# Editing a minibinder against a HicB-like antitoxin

The target is a HicB-like antitoxin domain-containing protein from Chloroflexota.

Target sequence: MTTLIAVYNSQGCVGRCDARCYEAVTPICTCICGGRNHGAGRDKSIENTRELAQQWIAAYTQEHQLGKVSTEIHEECQQPTLWSSVT

Starting binder: PKIYSFKAEDVDIHIFELPNHDFVMLEAETKFGPYAYELKITREGGRYRIEWKPLTDTSDLSEDEQRELEREFRRLFEKYRDEILRRIQ

All structures and outcomes here are computer predictions, drawn from a model's assessment of the interface rather than from measurement.

## 1. What does L18→K + K53→N do?

Binder L18 rests against target S10, while K53, in a loop, only grazes target Q11. Predicted affinity decreases relative to the starting design. The model cannot place the variant reliably, so its contacts are unknown. A charge may suit the S10 contact less well than leucine does, but either edit could be responsible.

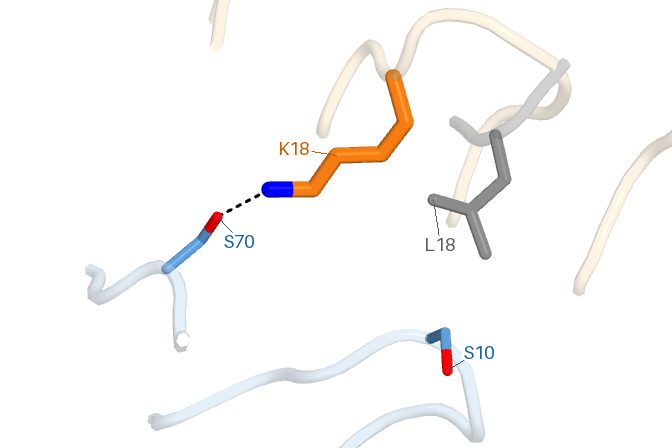
L18→K near target S10 and S70, with the old side chain in gray, the new one in orange and target residues in blue. In every panel, a dashed line is a polar contact in that particular model; the text follows the consensus of the predictions, so the two can differ.

## 2. How does I3→Q + L55→K fare?

Binder I3, on the first strand, lies against target Y8, S70 and E72, and L55 touches target C13. The calculation disfavors the pair and finds no dependable binding position. Both edits replace a hydrophobic contact with a polar group, which may be costly to shield from water.

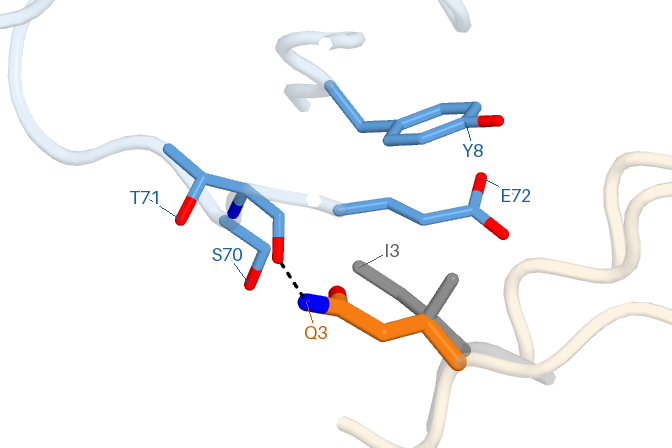
I3→Q beside target Y8, S70, T71 and E72.

## 3. What follows from F23→Y?

Binder F23, on the third strand, covers the target loop of S10, Q11 and G12. The edit is predicted to be damaging, and the binder's placement becomes uncertain. Tyrosine adds only a hydroxyl, so this site may have little room or no hydrogen-bond partner at the ring's tip.

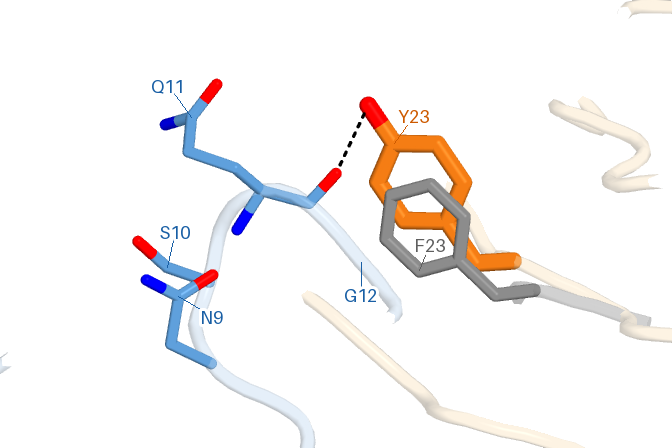
F23→Y beside target N9, S10, Q11 and G12.

## 4. What is the effect of F16→W + D57→L?

Binder F16, on the second strand, sits against target Y8, N9 and S70, while loop residue D57 brushes target R20. This variant is expected to be a weaker binder, with no trustworthy arrangement on the target. Tryptophan may fit poorly in phenylalanine's space, and leucine removes a negative charge near an arginine.

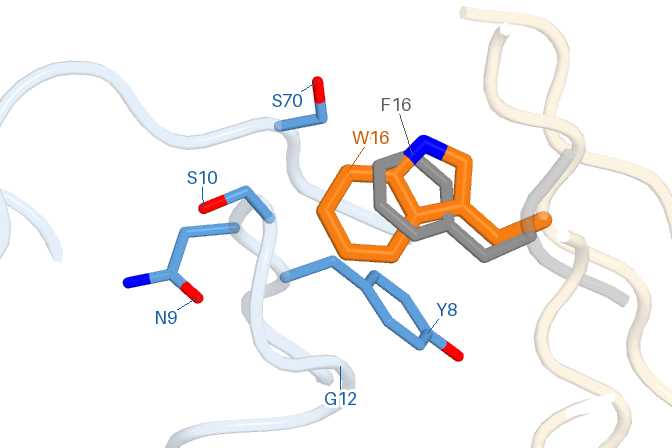
F16→W among target Y8, N9, S10, G12 and S70.

## 5. How does F16→L + E27→K compare?

Binder F16 meets target Y8, N9 and S70. Binder E27 touches target M1, hydrogen-bonds to T3 and forms a salt bridge with R16, though it also lies near the like-charged D18. Predicted affinity decreases, and the model settles on no clear complex. Lysine cannot keep that salt bridge and leucine lacks the flat ring, so both are plausible causes.

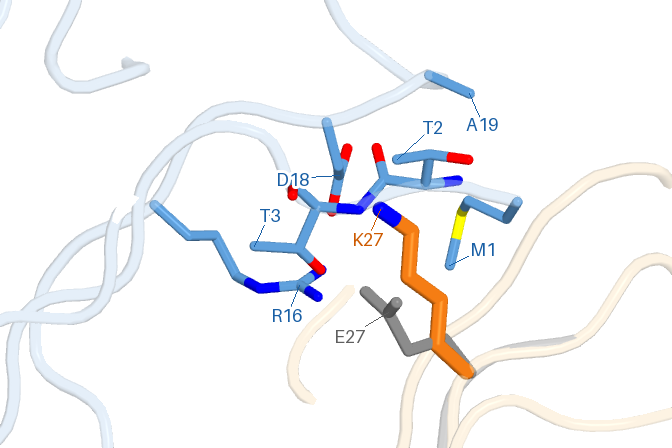
E27→K, overlaid on the earlier design's pose, near target M1, T2, T3, R16, D18 and A19.

## 6. What happens with I3→E + F23→R?

Binder I3 contacts target Y8, S70 and E72, and F23 lies over the target's S10–G12 loop. The pair is predicted to be damaging and leaves the docking unresolved. Two hydrophobic contacts become charged, and the new glutamate may also repel target E72.

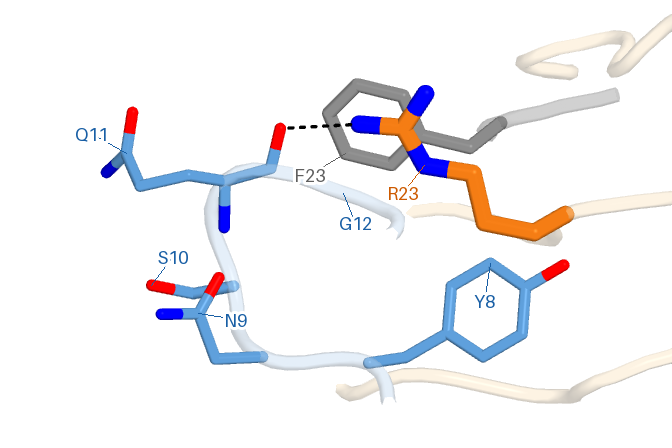
F23→R near target Y8, N9, S10, Q11 and G12.

## 7. What does L39→V do?

Binder L39, on the fourth strand, has no consistent contact with the target. The calculation disfavors valine and cannot position the variant with confidence. Interface contacts do not explain this, though a shorter side chain might disturb the binder's own packing.

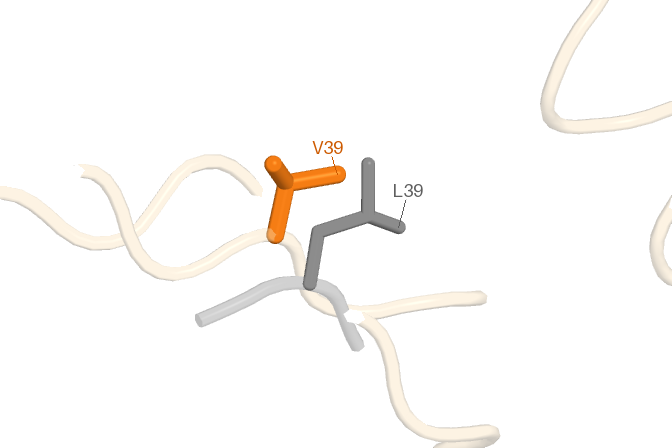
L39→V, with no target residue close enough to draw.

## 8. How does F16→L + E27→R fare?

The edits again replace binder F16, next to target Y8, and binder E27, the partner of target T3 and R16. A weaker binder is expected, and its position is unclear. Arginine could pair with target D18 but might repel R16. Because F16→L is also present in step 5, neither step isolates the charge reversal.

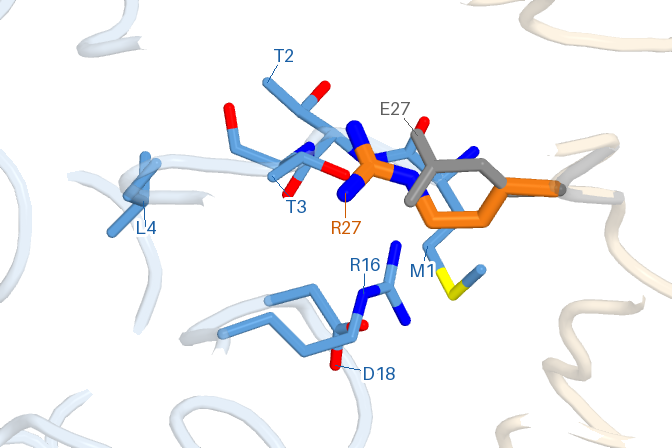
E27→R, overlaid on the earlier design's pose, near target M1, T2, T3, L4, R16 and D18.

## 9. What follows from E27→S + A28→V?

Binder E27 bonds with target T3 and R16, while its neighbor A28 just reaches target M1. Predicted affinity decreases, again without a reliable complex. Serine is short and neutral, so losing the acid may be costly even without a charge reversal, although valine could contribute.

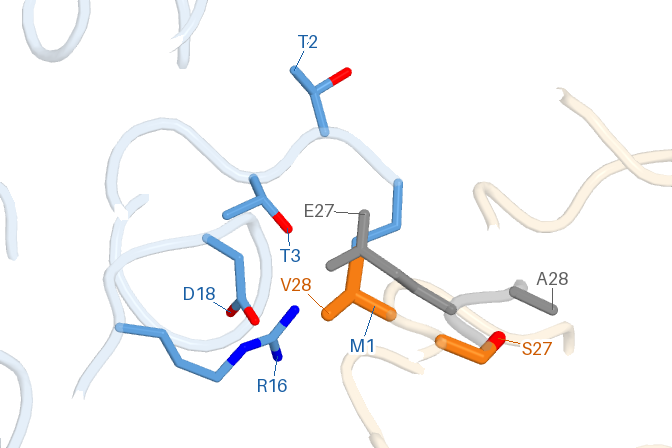
E27→S + A28→V, overlaid on the earlier design's pose, near target M1, T2, T3, R16 and D18.

## 10. What is the effect of I3→L + T58→Y?

Binder I3 touches target Y8, S70 and E72, whereas loop residue T58 makes no lasting contact. The pair is predicted to be advantageous and replaces the start as the best design so far.

L3 keeps those contacts and adds target T71, while Y58 has no regular partner. Elsewhere, binder H14 now presses against target E72, and binder E29 against target M1. Leucine stays hydrophobic, unlike glutamine or glutamate, and its different branching may fit this surface better. The credit still belongs to the pair.

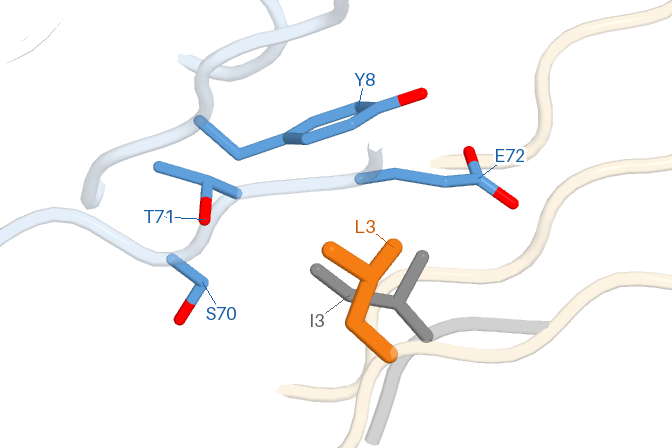
I3→L beside target Y8, S70, T71 and E72.

## 11. How does F16→Y + E38→P compare?

Binder F16 lies against target Y8, N9 and S70. Binder E38, on the fourth strand, touches target G12 and hydrogen-bonds to the backbone of C13. Predicted affinity decreases sharply against the step 10 design, and no credible complex emerges. Proline cannot make that side-chain bond and tends to disrupt strands, while tyrosine's hydroxyl may add a poor fit.

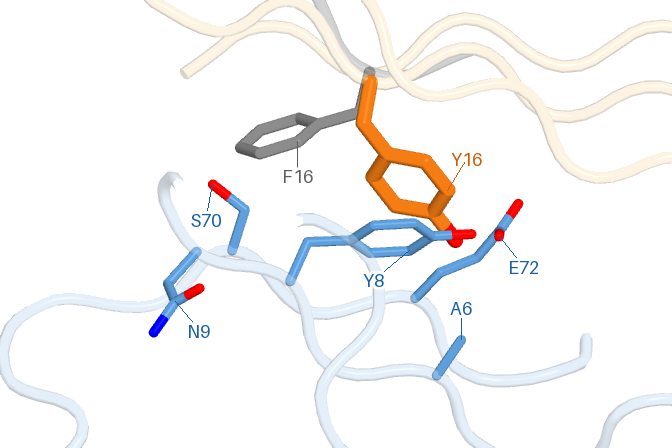
F16→Y, overlaid on the earlier design's pose, near target A6, Y8, N9, S70 and E72.

## 12. What happens with E38→I?

Here only binder E38 changes, the residue that meets target G12 and bonds to the C13 backbone. The edit is disfavored by the calculation. I38 touches target C13 but makes no hydrogen bond, and binder E29 loses target M1. Isoleucine generally suits strands, so the missing polar bond, which proline also lacks, is a likely cause.

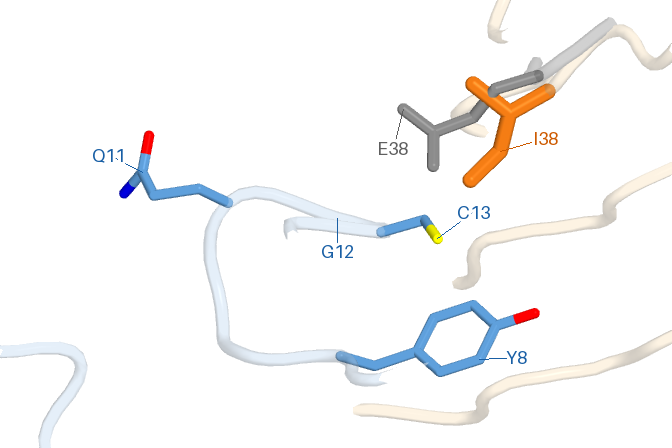
E38→I near target Y8, Q11, G12 and C13.

## 13. What does F23→A do?

Binder F23 spans target S10, Q11 and G12. Alanine is predicted to be severely damaging, and the model can no longer place the binder reliably. A methyl group probably leaves most of this loop uncovered. Together with the tyrosine and arginine variants, this suggests a need for a large, wholly nonpolar side chain.

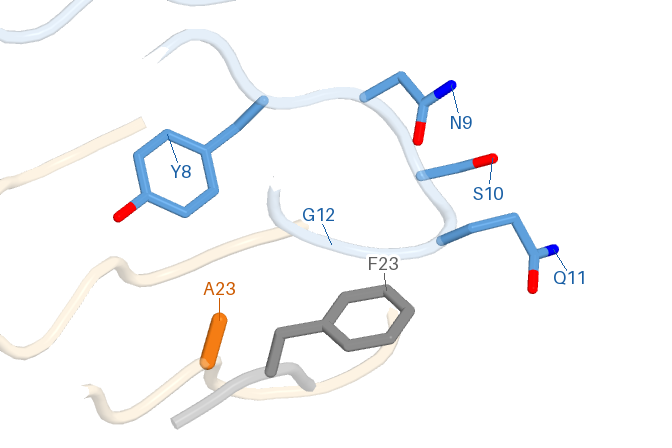
F23→A near target Y8, N9, S10, Q11 and G12.

## 14. How does F16→W + P34→K fare?

Binder F16 contacts target Y8, N9 and S70, and P34 nestles against target M1, A19 and R20. The variant is expected to be a much weaker binder, with its placement in doubt. Lysine brings positive charge toward R20, and tryptophan may crowd Y8, but their effects cannot be separated.

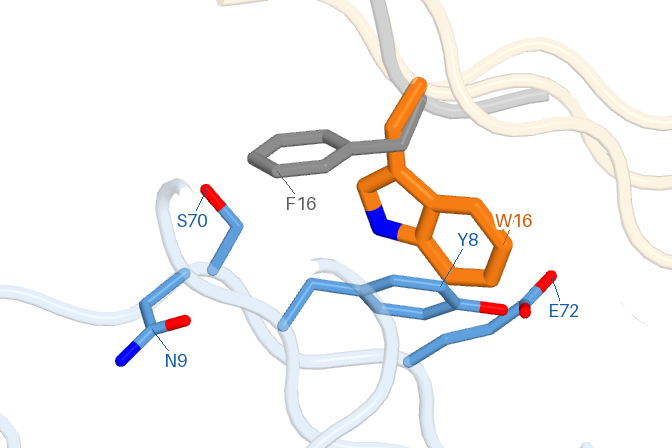
F16→W, overlaid on the earlier design's pose, near target Y8, N9, S70 and E72.

## 15. What follows from P1→F + L55→F?

Binder P1 skims target S70, while L55 rests on target C13 and R16. Predicted affinity decreases, so the step 10 design stays.

F1 finds no stable partner, and F55 makes only slight contact with R16. Binder M25 and E38 gain contact with target C13, but binder T56 loses target R20 and binder E29 approaches the like-charged target E23. A rigid ring may fit less well than leucine at position 55, though the edit at position 1 could also matter.

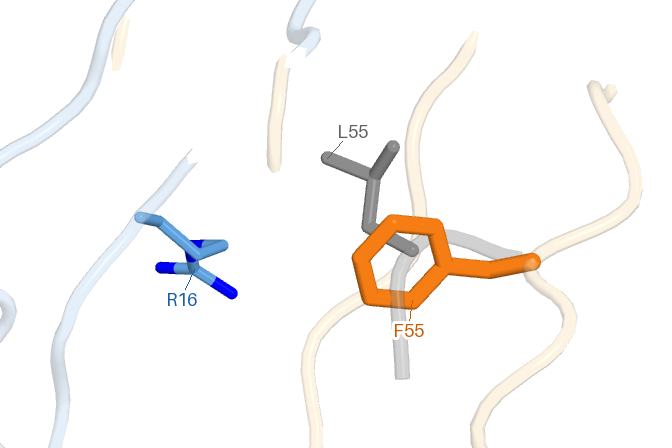
L55→F near target R16, with the old binder overlaid on the new pose.

## 16. What is the effect of P19→D + D60→E?

Binder P19, in a loop, has no persistent target contact, while D60 forms a salt bridge with target R20. The calculation favors the pair, and it becomes the best design so far.

E60 keeps the salt bridge, and D19 finds no partner. Target M1 loses binder E29 but gains contacts with binder H14 and D12, the latter including a hydrogen bond to its backbone. Glutamate's extra reach may let the binder settle differently, or replacing proline may relax its loop.

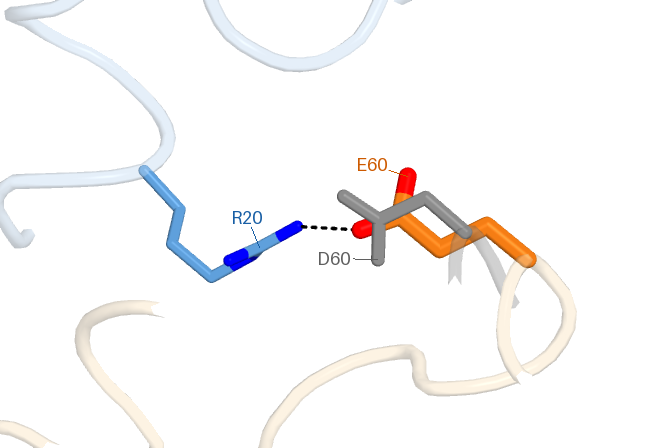
D60→E beside target R20.

## 17. How does D22→V compare?

Binder D22, on the third strand just before F23, makes no steady contact with the target. Predicted affinity increases over the step 16 design, and the edit is kept.

V22 has no regular target contact either. Binder H14 gains target T3, binder M25 gains target C13, and binder E27 regains its salt bridge with target R16. Lost are binder E38's contact with target G12, L55's with C13 and T56's hydrogen bond to R16. Valine favors strands more than aspartate does, so it may act indirectly by steadying the strand that carries F23, M25 and E27.

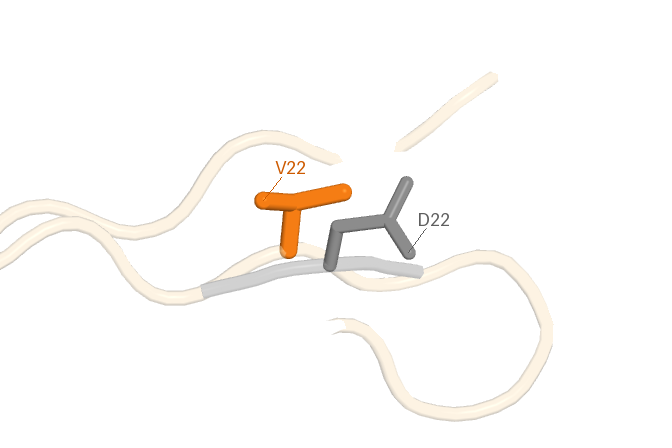
D22→V, with no target residue close enough to draw.

## What does this target want from a binder?

The best design overall carries I3→L + P19→D + D22→V + T58→Y + D60→E. It is expected to be a much stronger binder than the start, and its interface is predicted with confidence.

Final binder: PKLYSFKAEDVDIHIFELDNHVFVMLEAETKFGPYAYELKITREGGRYRIEWKPLTDYSELSEDEQRELEREFRRLFEKYRDEILRRIQ

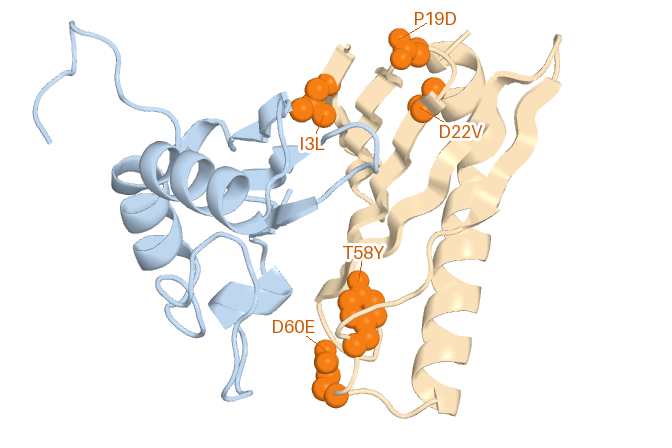
The whole final complex, with the target in pale blue, the binder in pale orange and the side chains that differ from the start as orange spheres.

The predictions favor hydrophobic cover for the target's Y8–C13 stretch and S70–E72 strand, supplied by binder L3, F16, L18, F23 and M25. The clearest case is phenylalanine at 23, where both alanine and tyrosine are disfavored as single edits. Keeping F16 also looks preferable, although its replacements always come with another edit.

Around this patch, the predictions favor well-placed polar partners. Binder E38 bonds to the target's C13 backbone, E27 to T2, T3 and R16, D12 to the M1 backbone, and S5 and H14 to E72. Target R20 takes a salt bridge from binder E60 and, in the final model, touches binder Y35 and Y58.

The calculation disfavors variants that put charge on the hydrophobic contacts, remove the acid at 27 or 38, or bring lysine to position 34, though most of this evidence comes from paired edits. Positions away from the target also need care, since valine is predicted to be advantageous at 22 and damaging at 39.